Client: The target is the DUF4296 domain-containing protein from unclassified Pelagibacteraceae, and the binder is an 88-residue minibinder.
Target sequence: MRKIFLLILVFFYNNLFAYNEDEIICVATYELAIDFFIQMKDEKTSQDIFLRKQELLNKYEEGHFPSEDIEFMRTEIHYAWSNNFDFLPPILENCIKNVK
Starting binder sequence, the first parent: MSEEERRRKEQLIRLAEDLMEMVRDYMEENPDLPPEIRRAFERLYRDLGREVERLRRAERLDAEAAKSRLSAAAMELLRLIRAARAAQ

Modelled complex:
Amino acid sequence: MRKIFLLILVFFYNNLFAYNEDEIICVATYELAIDFFIQMKDEKTSQDIFLRKQELLNKYEEGHFPSEDIEFMRTEIHYAWSNNFDFLPPILENCIKNVK
Amino acid sequence: MSEEERRRKEQLIRLAEDLMEMVRDYMEENPDLPPEIRRAFERLYRDLGREVERLRRAERLDAEAAKSRLSAAAMELLRLIRAARAAQ
Repeated sequence: MRKIFLLILVFFYNNLFAYNEDEIICVATYELAIDFFIQMKDEKTSQDIFLRKQELLNKYEEGHFPSEDIEFMRTEIHYAWSNNFDFLPPILENCIKNVK
Repeated sequence: MSEEERRRKEQLIRLAEDLMEMVRDYMEENPDLPPEIRRAFERLYRDLGREVERLRRAERLDAEAAKSRLSAAAMELLRLIRAARAAQ
């Protein structure tokens, strides 16, 4: 029992903070980027980003969708981007390259 | 260094300095951060400062490497903001 519990904690630690955090951040980033490229009338880019967002969301079963965490991150990223227009592109690039 | 390369270097420096300002401002607005989280923000600030110095000294700009490091730093900032919220 105790050894199994320790193995579970190590497993969760290795997966919990690196993987799920980045997916939540990237879904929020994609939502903002989709809105931006729609405003810029770049339908191709907005569609590509929408598909990437849907791929990440498909990892979450219905009822386990982390909508509150996504909404928090969207608000934080939106405020950072509003103050520094150079903020969003590096996050978006990191998401596209490194988070699948 | 070409004029376009110099402009790109200046843009990357400005991004790094903007990230440093965000880190500092967040720590000032949140004086009650748990010590581990505050230390991680402080480490991020120092890493960004080293990136600014690396960019300023560079005779040849490796823009893709610098962009990659700044993208990772921006992601880390967001992870730390999430961690700070969870600690509250």
Every structure and every outcome discussed here is a model's prediction; none has been measured in an experiment. The first mutant carries M75R, on the binder's helix 3. What does M75 do in the parent sequence, and what happens with arginine?

Consultant: M75 packs against the target's D22, I25 and N94. The M75R mutant is predicted to bind far more weakly, so the parent sequence stays. The model finds no placement it trusts, so R75's contacts can't be read. Arginine could in principle attract D22, but that apparently doesn't make up for losing an uncharged side chain beside I25.

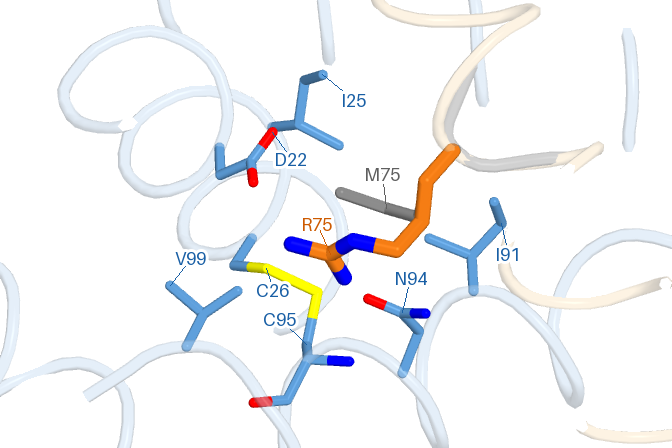
M75R laid onto the parent's pose, with the old side chain in gray, the new one in orange and the target's D22, I25 and N94 in blue. The close-ups each come from a single predicted structure, whose polar contacts are dashed; some don't hold up in repeat predictions, and the text doesn't count them.

Client: M75I keeps the same position greasy. Does isoleucine replace methionine's contacts with D22, I25 and N94?

Consultant: Predicted affinity is again far lower, and the parent sequence is kept. No reliable pose emerges here either. Isoleucine is hydrophobic but shorter and branched, so the likely inference is that this spot needs methionine's reach as well as its lack of charge.

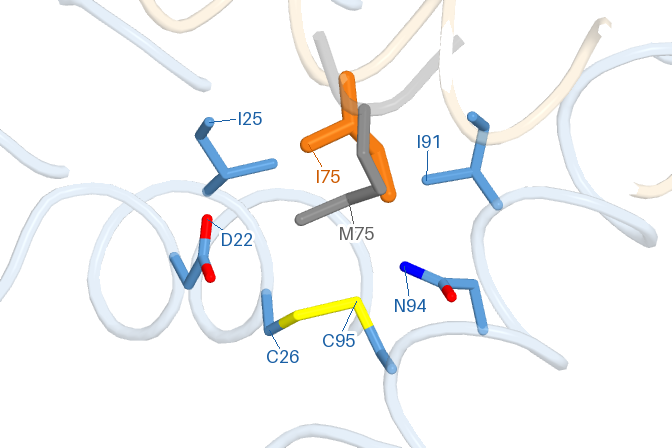
M75I on the binder, beside the target's D22, I25 and N94.

Client: Next is I81M, also on helix 3. I81 packs on the target's F72 and E76. How does the longer, unbranched methionine do?

Consultant: This mutant is predicted to bind far more weakly, and I81 remains. With the binder's position left uncertain, M81 has no dependable contacts to describe. Perhaps the more flexible side chain fills the space beside F72 less well than compact isoleucine.

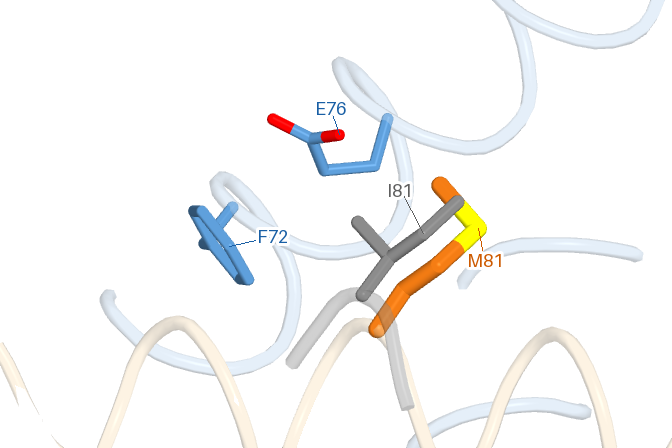
I81M on the binder, facing the target's F72 and E76.

Client: R79Q removes a charge from helix 3. What is R79 doing beforehand?

Consultant: It forms a salt bridge with the target's D22. With glutamine, predicted affinity decreases by a large margin, so the substitution isn't carried forward. The model gives no trustworthy view of Q79. Glutamine is polar but neutral, so it can't restore the charge pairing with D22, a probable part of the loss.

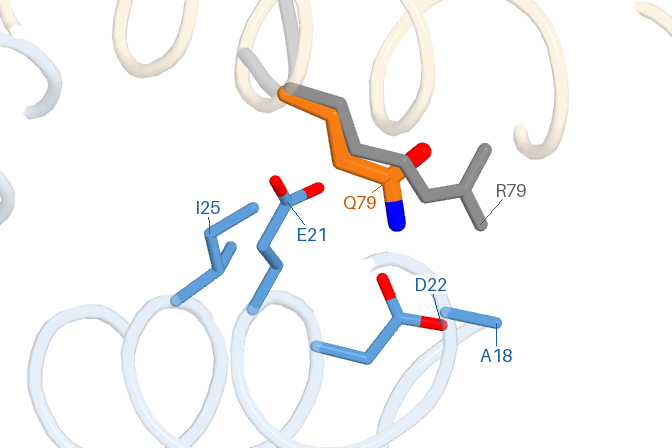
R79Q laid onto the parent's pose, near the target's E21, D22 and I25.

Client: The next mutant has two substitutions, L77F and L78Y. L77 only grazes the target's F87, while L78 sits among I25, M73, I77, F87 and I91. Do the aromatic rings help?

Consultant: The pair is predicted to bind far more weakly, and the parent sequence is unchanged. Neither new side chain can be placed confidently. Tyrosine's bulk and hydroxyl may suit L78's greasy surroundings poorly, but the two substitutions came together, so the blame can't be assigned.

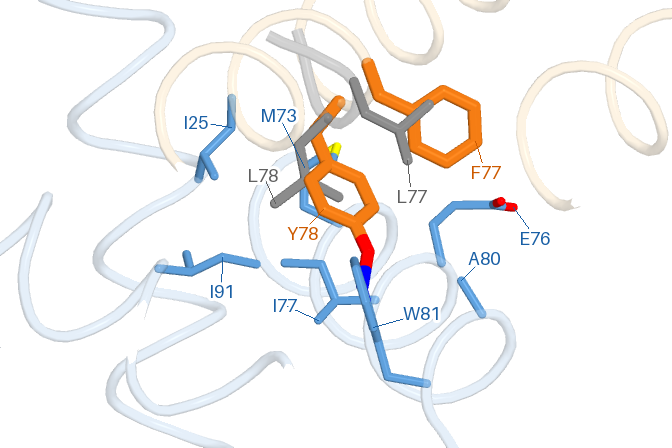
L77F and L78Y on the binder, with the target's I25, M73, I77 and I91 among the residues drawn.

Client: E64F concerns a glutamate on helix 3 that lies near the target's E93, like charge facing like charge. Does removing that repulsion pay off?

Consultant: No: the mutant is predicted to bind more weakly, and E64 stays. F64's contacts are unresolved because the predicted pose is unreliable. Phenylalanine removes the repulsion but puts a large greasy ring near a charged residue, which may be a poor trade.

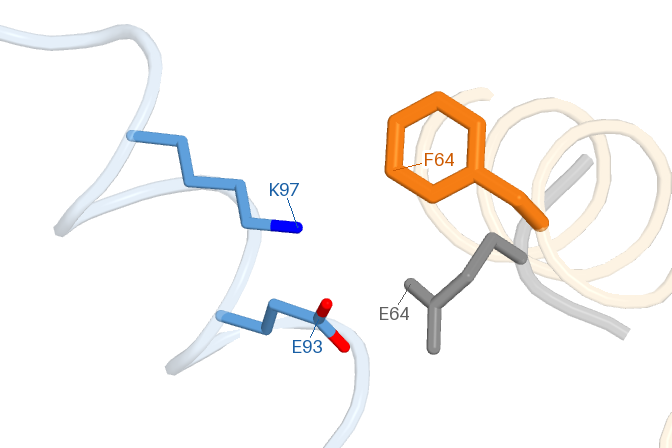
E64F on the binder, near the target's E93 and K97.

Client: E64Q is a milder way to remove that charge, but it comes with A74L. A74 packs on the target's I91. What does the pair do?

Consultant: Predicted affinity is far lower, and neither substitution is adopted. Once more, the model doesn't commit to a binding pose. Leucine's extra bulk at 74 may crowd the area around I91, though this mutant can't separate that effect from E64Q.

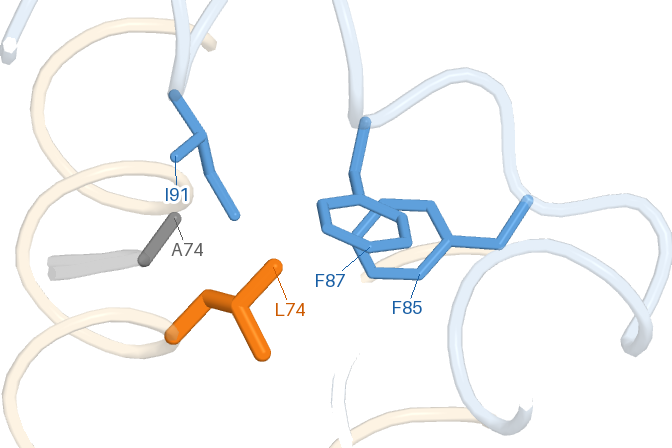
A74L on the binder, near the target's F85, F87 and I91.

Client: R79Y returns to the residue whose salt bridge is with D22. Could an aromatic side chain stand in for arginine?

Consultant: Not according to the model, which predicts far weaker binding; R79 is retained. Y79 has no settled contacts to report. Like glutamine, tyrosine lacks the positive charge that pairs with D22, and that shared lack is the simplest inference for both losses.

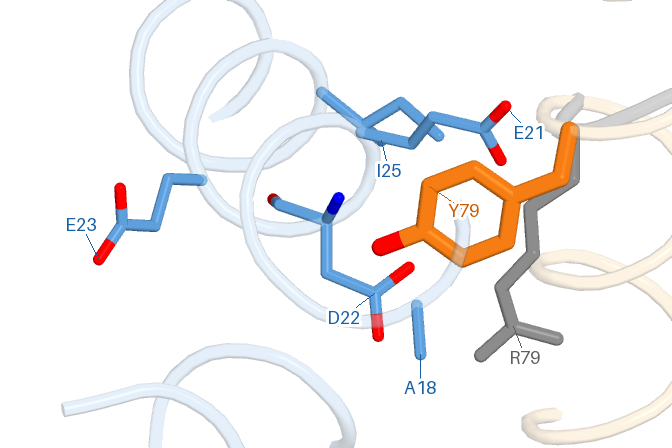
R79Y laid onto the parent's pose, near the target's E21, D22 and I25.

Client: Now A74L is paired with I81Y. In the parent sequence A74 touches I91, and I81 touches F72 and E76. What is the outcome?

Consultant: The double mutant is predicted to bind far more weakly, so both original residues stay. Its pose is too uncertain to show where L74 and Y81 go. Both substitutions add bulk, which may be the difficulty, but their separate effects remain unknown here.

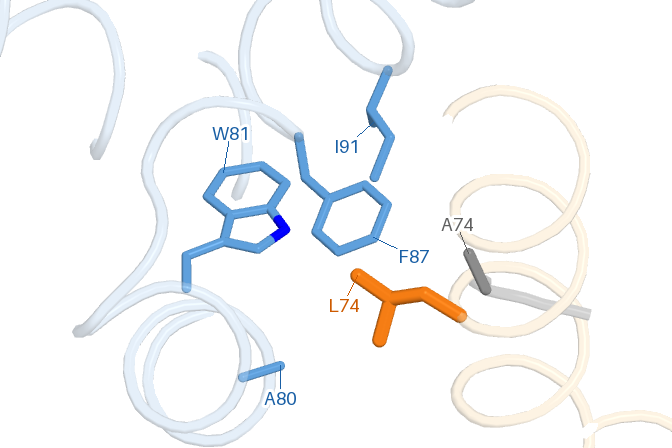
A74L on the binder, near the target's A80, F87 and I91.

Client: L19V and R85E come together, on helix 1 and helix 3. L19 packs on F87; R85 makes a salt bridge with D69 and packs on F72. How do they fare?

Consultant: Predicted affinity drops sharply, and the parent sequence stands. The new contacts can't be established. R85E swaps attraction to D69 for repulsion, a plausible cause, while L19V shortens a side chain facing F87. The pairing leaves their shares unresolved.

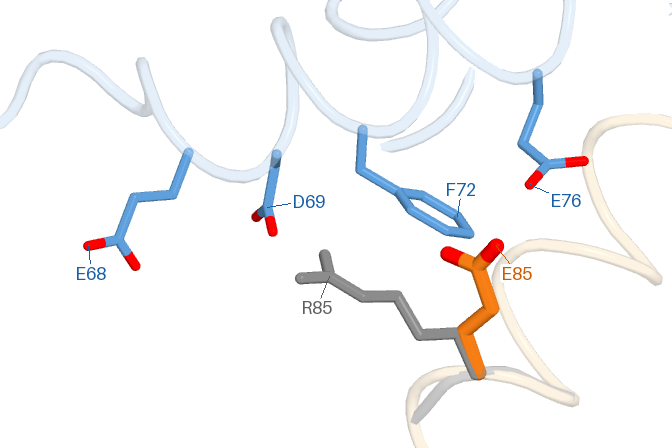
R85E laid onto the parent's pose, near the target's E68, D69 and F72.

Client: D18L is on helix 1, where D18 packs on the target's N84. What does leucine do there?

Consultant: It is predicted to bind more weakly, so D18 remains. L18 can't be located with confidence. A greasy side chain next to polar N84 offers it no hydrogen bond, which may count against leucine.

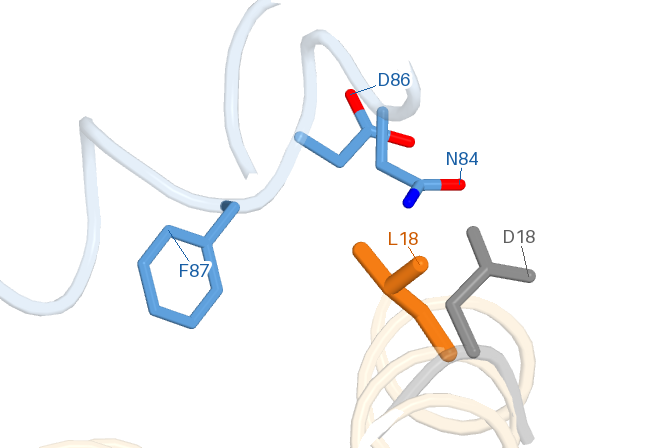
D18L on the binder, near the target's N84, D86 and F87.

Client: And D18S, with a small polar residue at the same position beside N84?

Consultant: This mutant is predicted to bind more tightly, and S18 enters the parent sequence. The pose is now readable, with S18 hydrogen-bonding to N84. Serine stays polar without aspartate's charge, a combination that probably suits this neighbor better than either aspartate or leucine.

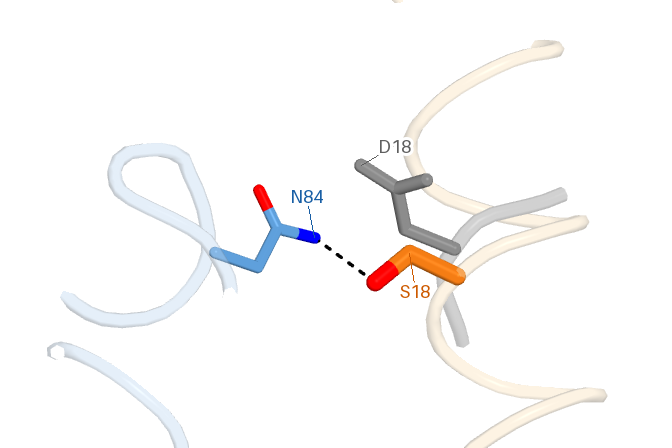
D18S on the binder, beside the target's N84.

Client: With S18 in place, I81Y is tried alone. I81 still packs on F72 and E76. Is tyrosine tolerated without A74L?

Consultant: Predicted affinity is lower, and I81 is kept. Y81 holds on to E76 but loses F72, which the binder's R82 now packs against instead. Tyrosine's larger, more polar side chain seems a poorer match for this spot than isoleucine.

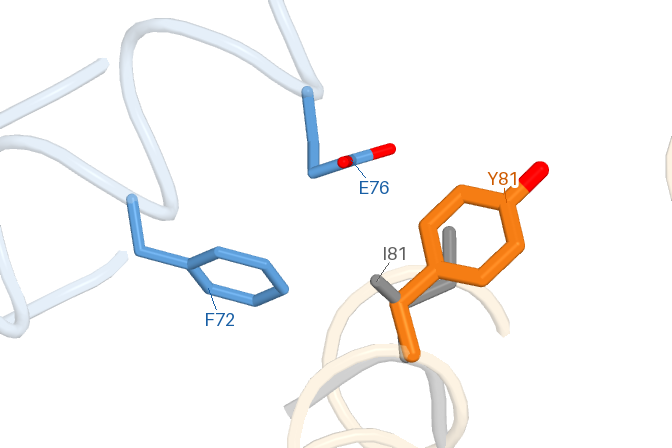
I81Y on the binder, with the target's F72 and E76.

Client: The next mutant combines L15S and R85H. L15 packs on P90; R85, in this parent sequence, pairs with E68 and packs on F72. What changes?

Consultant: Predicted affinity is essentially unchanged, and the parent sequence is retained. S15 makes only slight contact with N84 and D86. H85 still packs on F72 but loses the salt bridge. Keeping that aromatic contact may limit the cost, though the two substitutions could also offset each other.

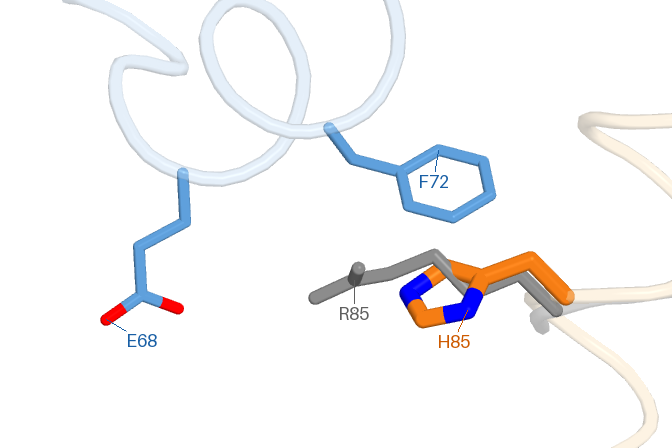
R85H on the binder, near the target's E68 and F72.

Client: L77Y puts tyrosine at 77 without touching L78. L77 has no steady target contact in this parent sequence. Does the substitution matter?

Consultant: Yes, it is predicted to bind more tightly, and Y77 is carried forward. Y77 itself gains no steady contact. Elsewhere, the binder's L15 and A74 now pack on F87, while S18 loses its hydrogen bond to N84. These contacts don't clearly explain the gain.

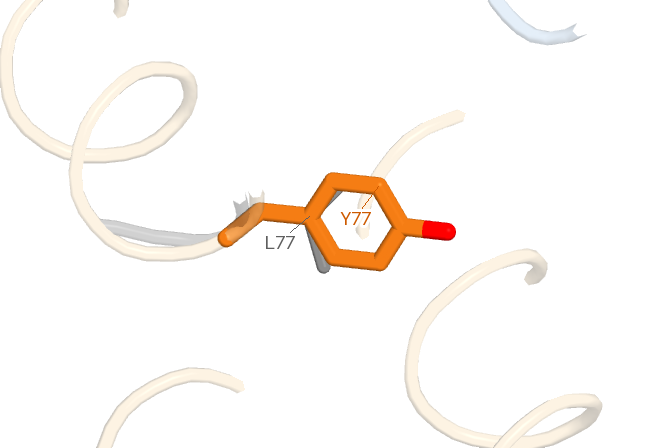
L77Y on the binder, with no target residue close enough to be drawn.

Client: Finally, K67L and R82L together remove two positive charges from helix 3. K67 has a salt bridge with E93; R82 has them with E21 and D69, and also packs on E21 and M73. Can leucines compensate?

Consultant: The double mutant is predicted to bind more tightly, and both leucines join the parent sequence. L82 packs on E21, I24, F72 and M73, while L67 only brushes P90 and E93. I81 loses its contact with F72. Greasy packing at 82 may outweigh the lost charge pairs, but the substitutions aren't tested separately.

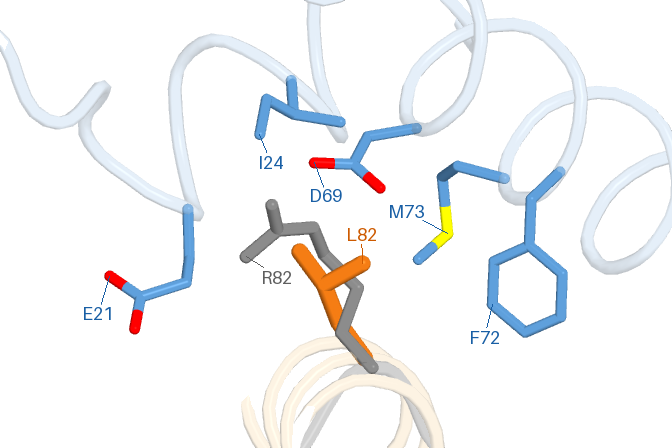
R82L on the binder, near the target's E21, I24, D69, F72 and M73.

Client: Which sequence is the overall best?

Consultant: It is this last mutant, carrying D18S, L77Y, K67L and R82L. It is predicted to bind far more tightly than the starting design, with a confident pose.
Final binder sequence: MSEEERRRKEQLIRLAESLMEMVRDYMEENPDLPPEIRRAFERLYRDLGREVERLRRAERLDAEAALSRLSAAAMEYLRLILAARAAQ

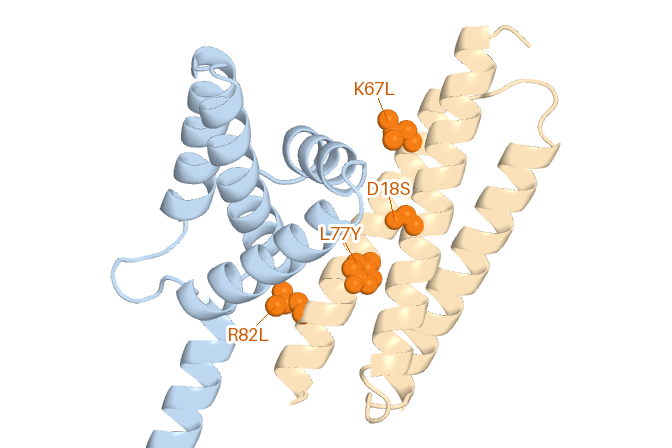
The whole final complex, with the target in pale blue, the binder in pale orange and the side chains that differ from the start as orange spheres.

Client: So what does this target want from a binder?

Consultant: The predictions favor a greasy helix 3 face with selected charges. L78 packs among I25, M73, I77, F87 and I91, and M75 reaches D22, I25, I91 and N94. Methionine is favored at 75 over arginine or isoleucine, and isoleucine at 81 over methionine or tyrosine. Leucine at 82 looks favorable beside I24, F72 and M73, though it arrived with K67L.

Charge matters most clearly at 79, where arginine pairs with D22 and both neutral replacements lose heavily. At 85, arginine pairs with D69 and packs on F72; histidine held level and glutamate fared badly, each alongside another substitution. On helix 1, L19 and M22 cover F87, and position 18 favors small, polar serine near N84 over leucine.

Tyrosine at 77 is favored, and in the final pose it packs on F87. Avoid phenylalanine at 64, and be wary of leucine at 74: both mutants carrying it fell far, though never with that substitution alone.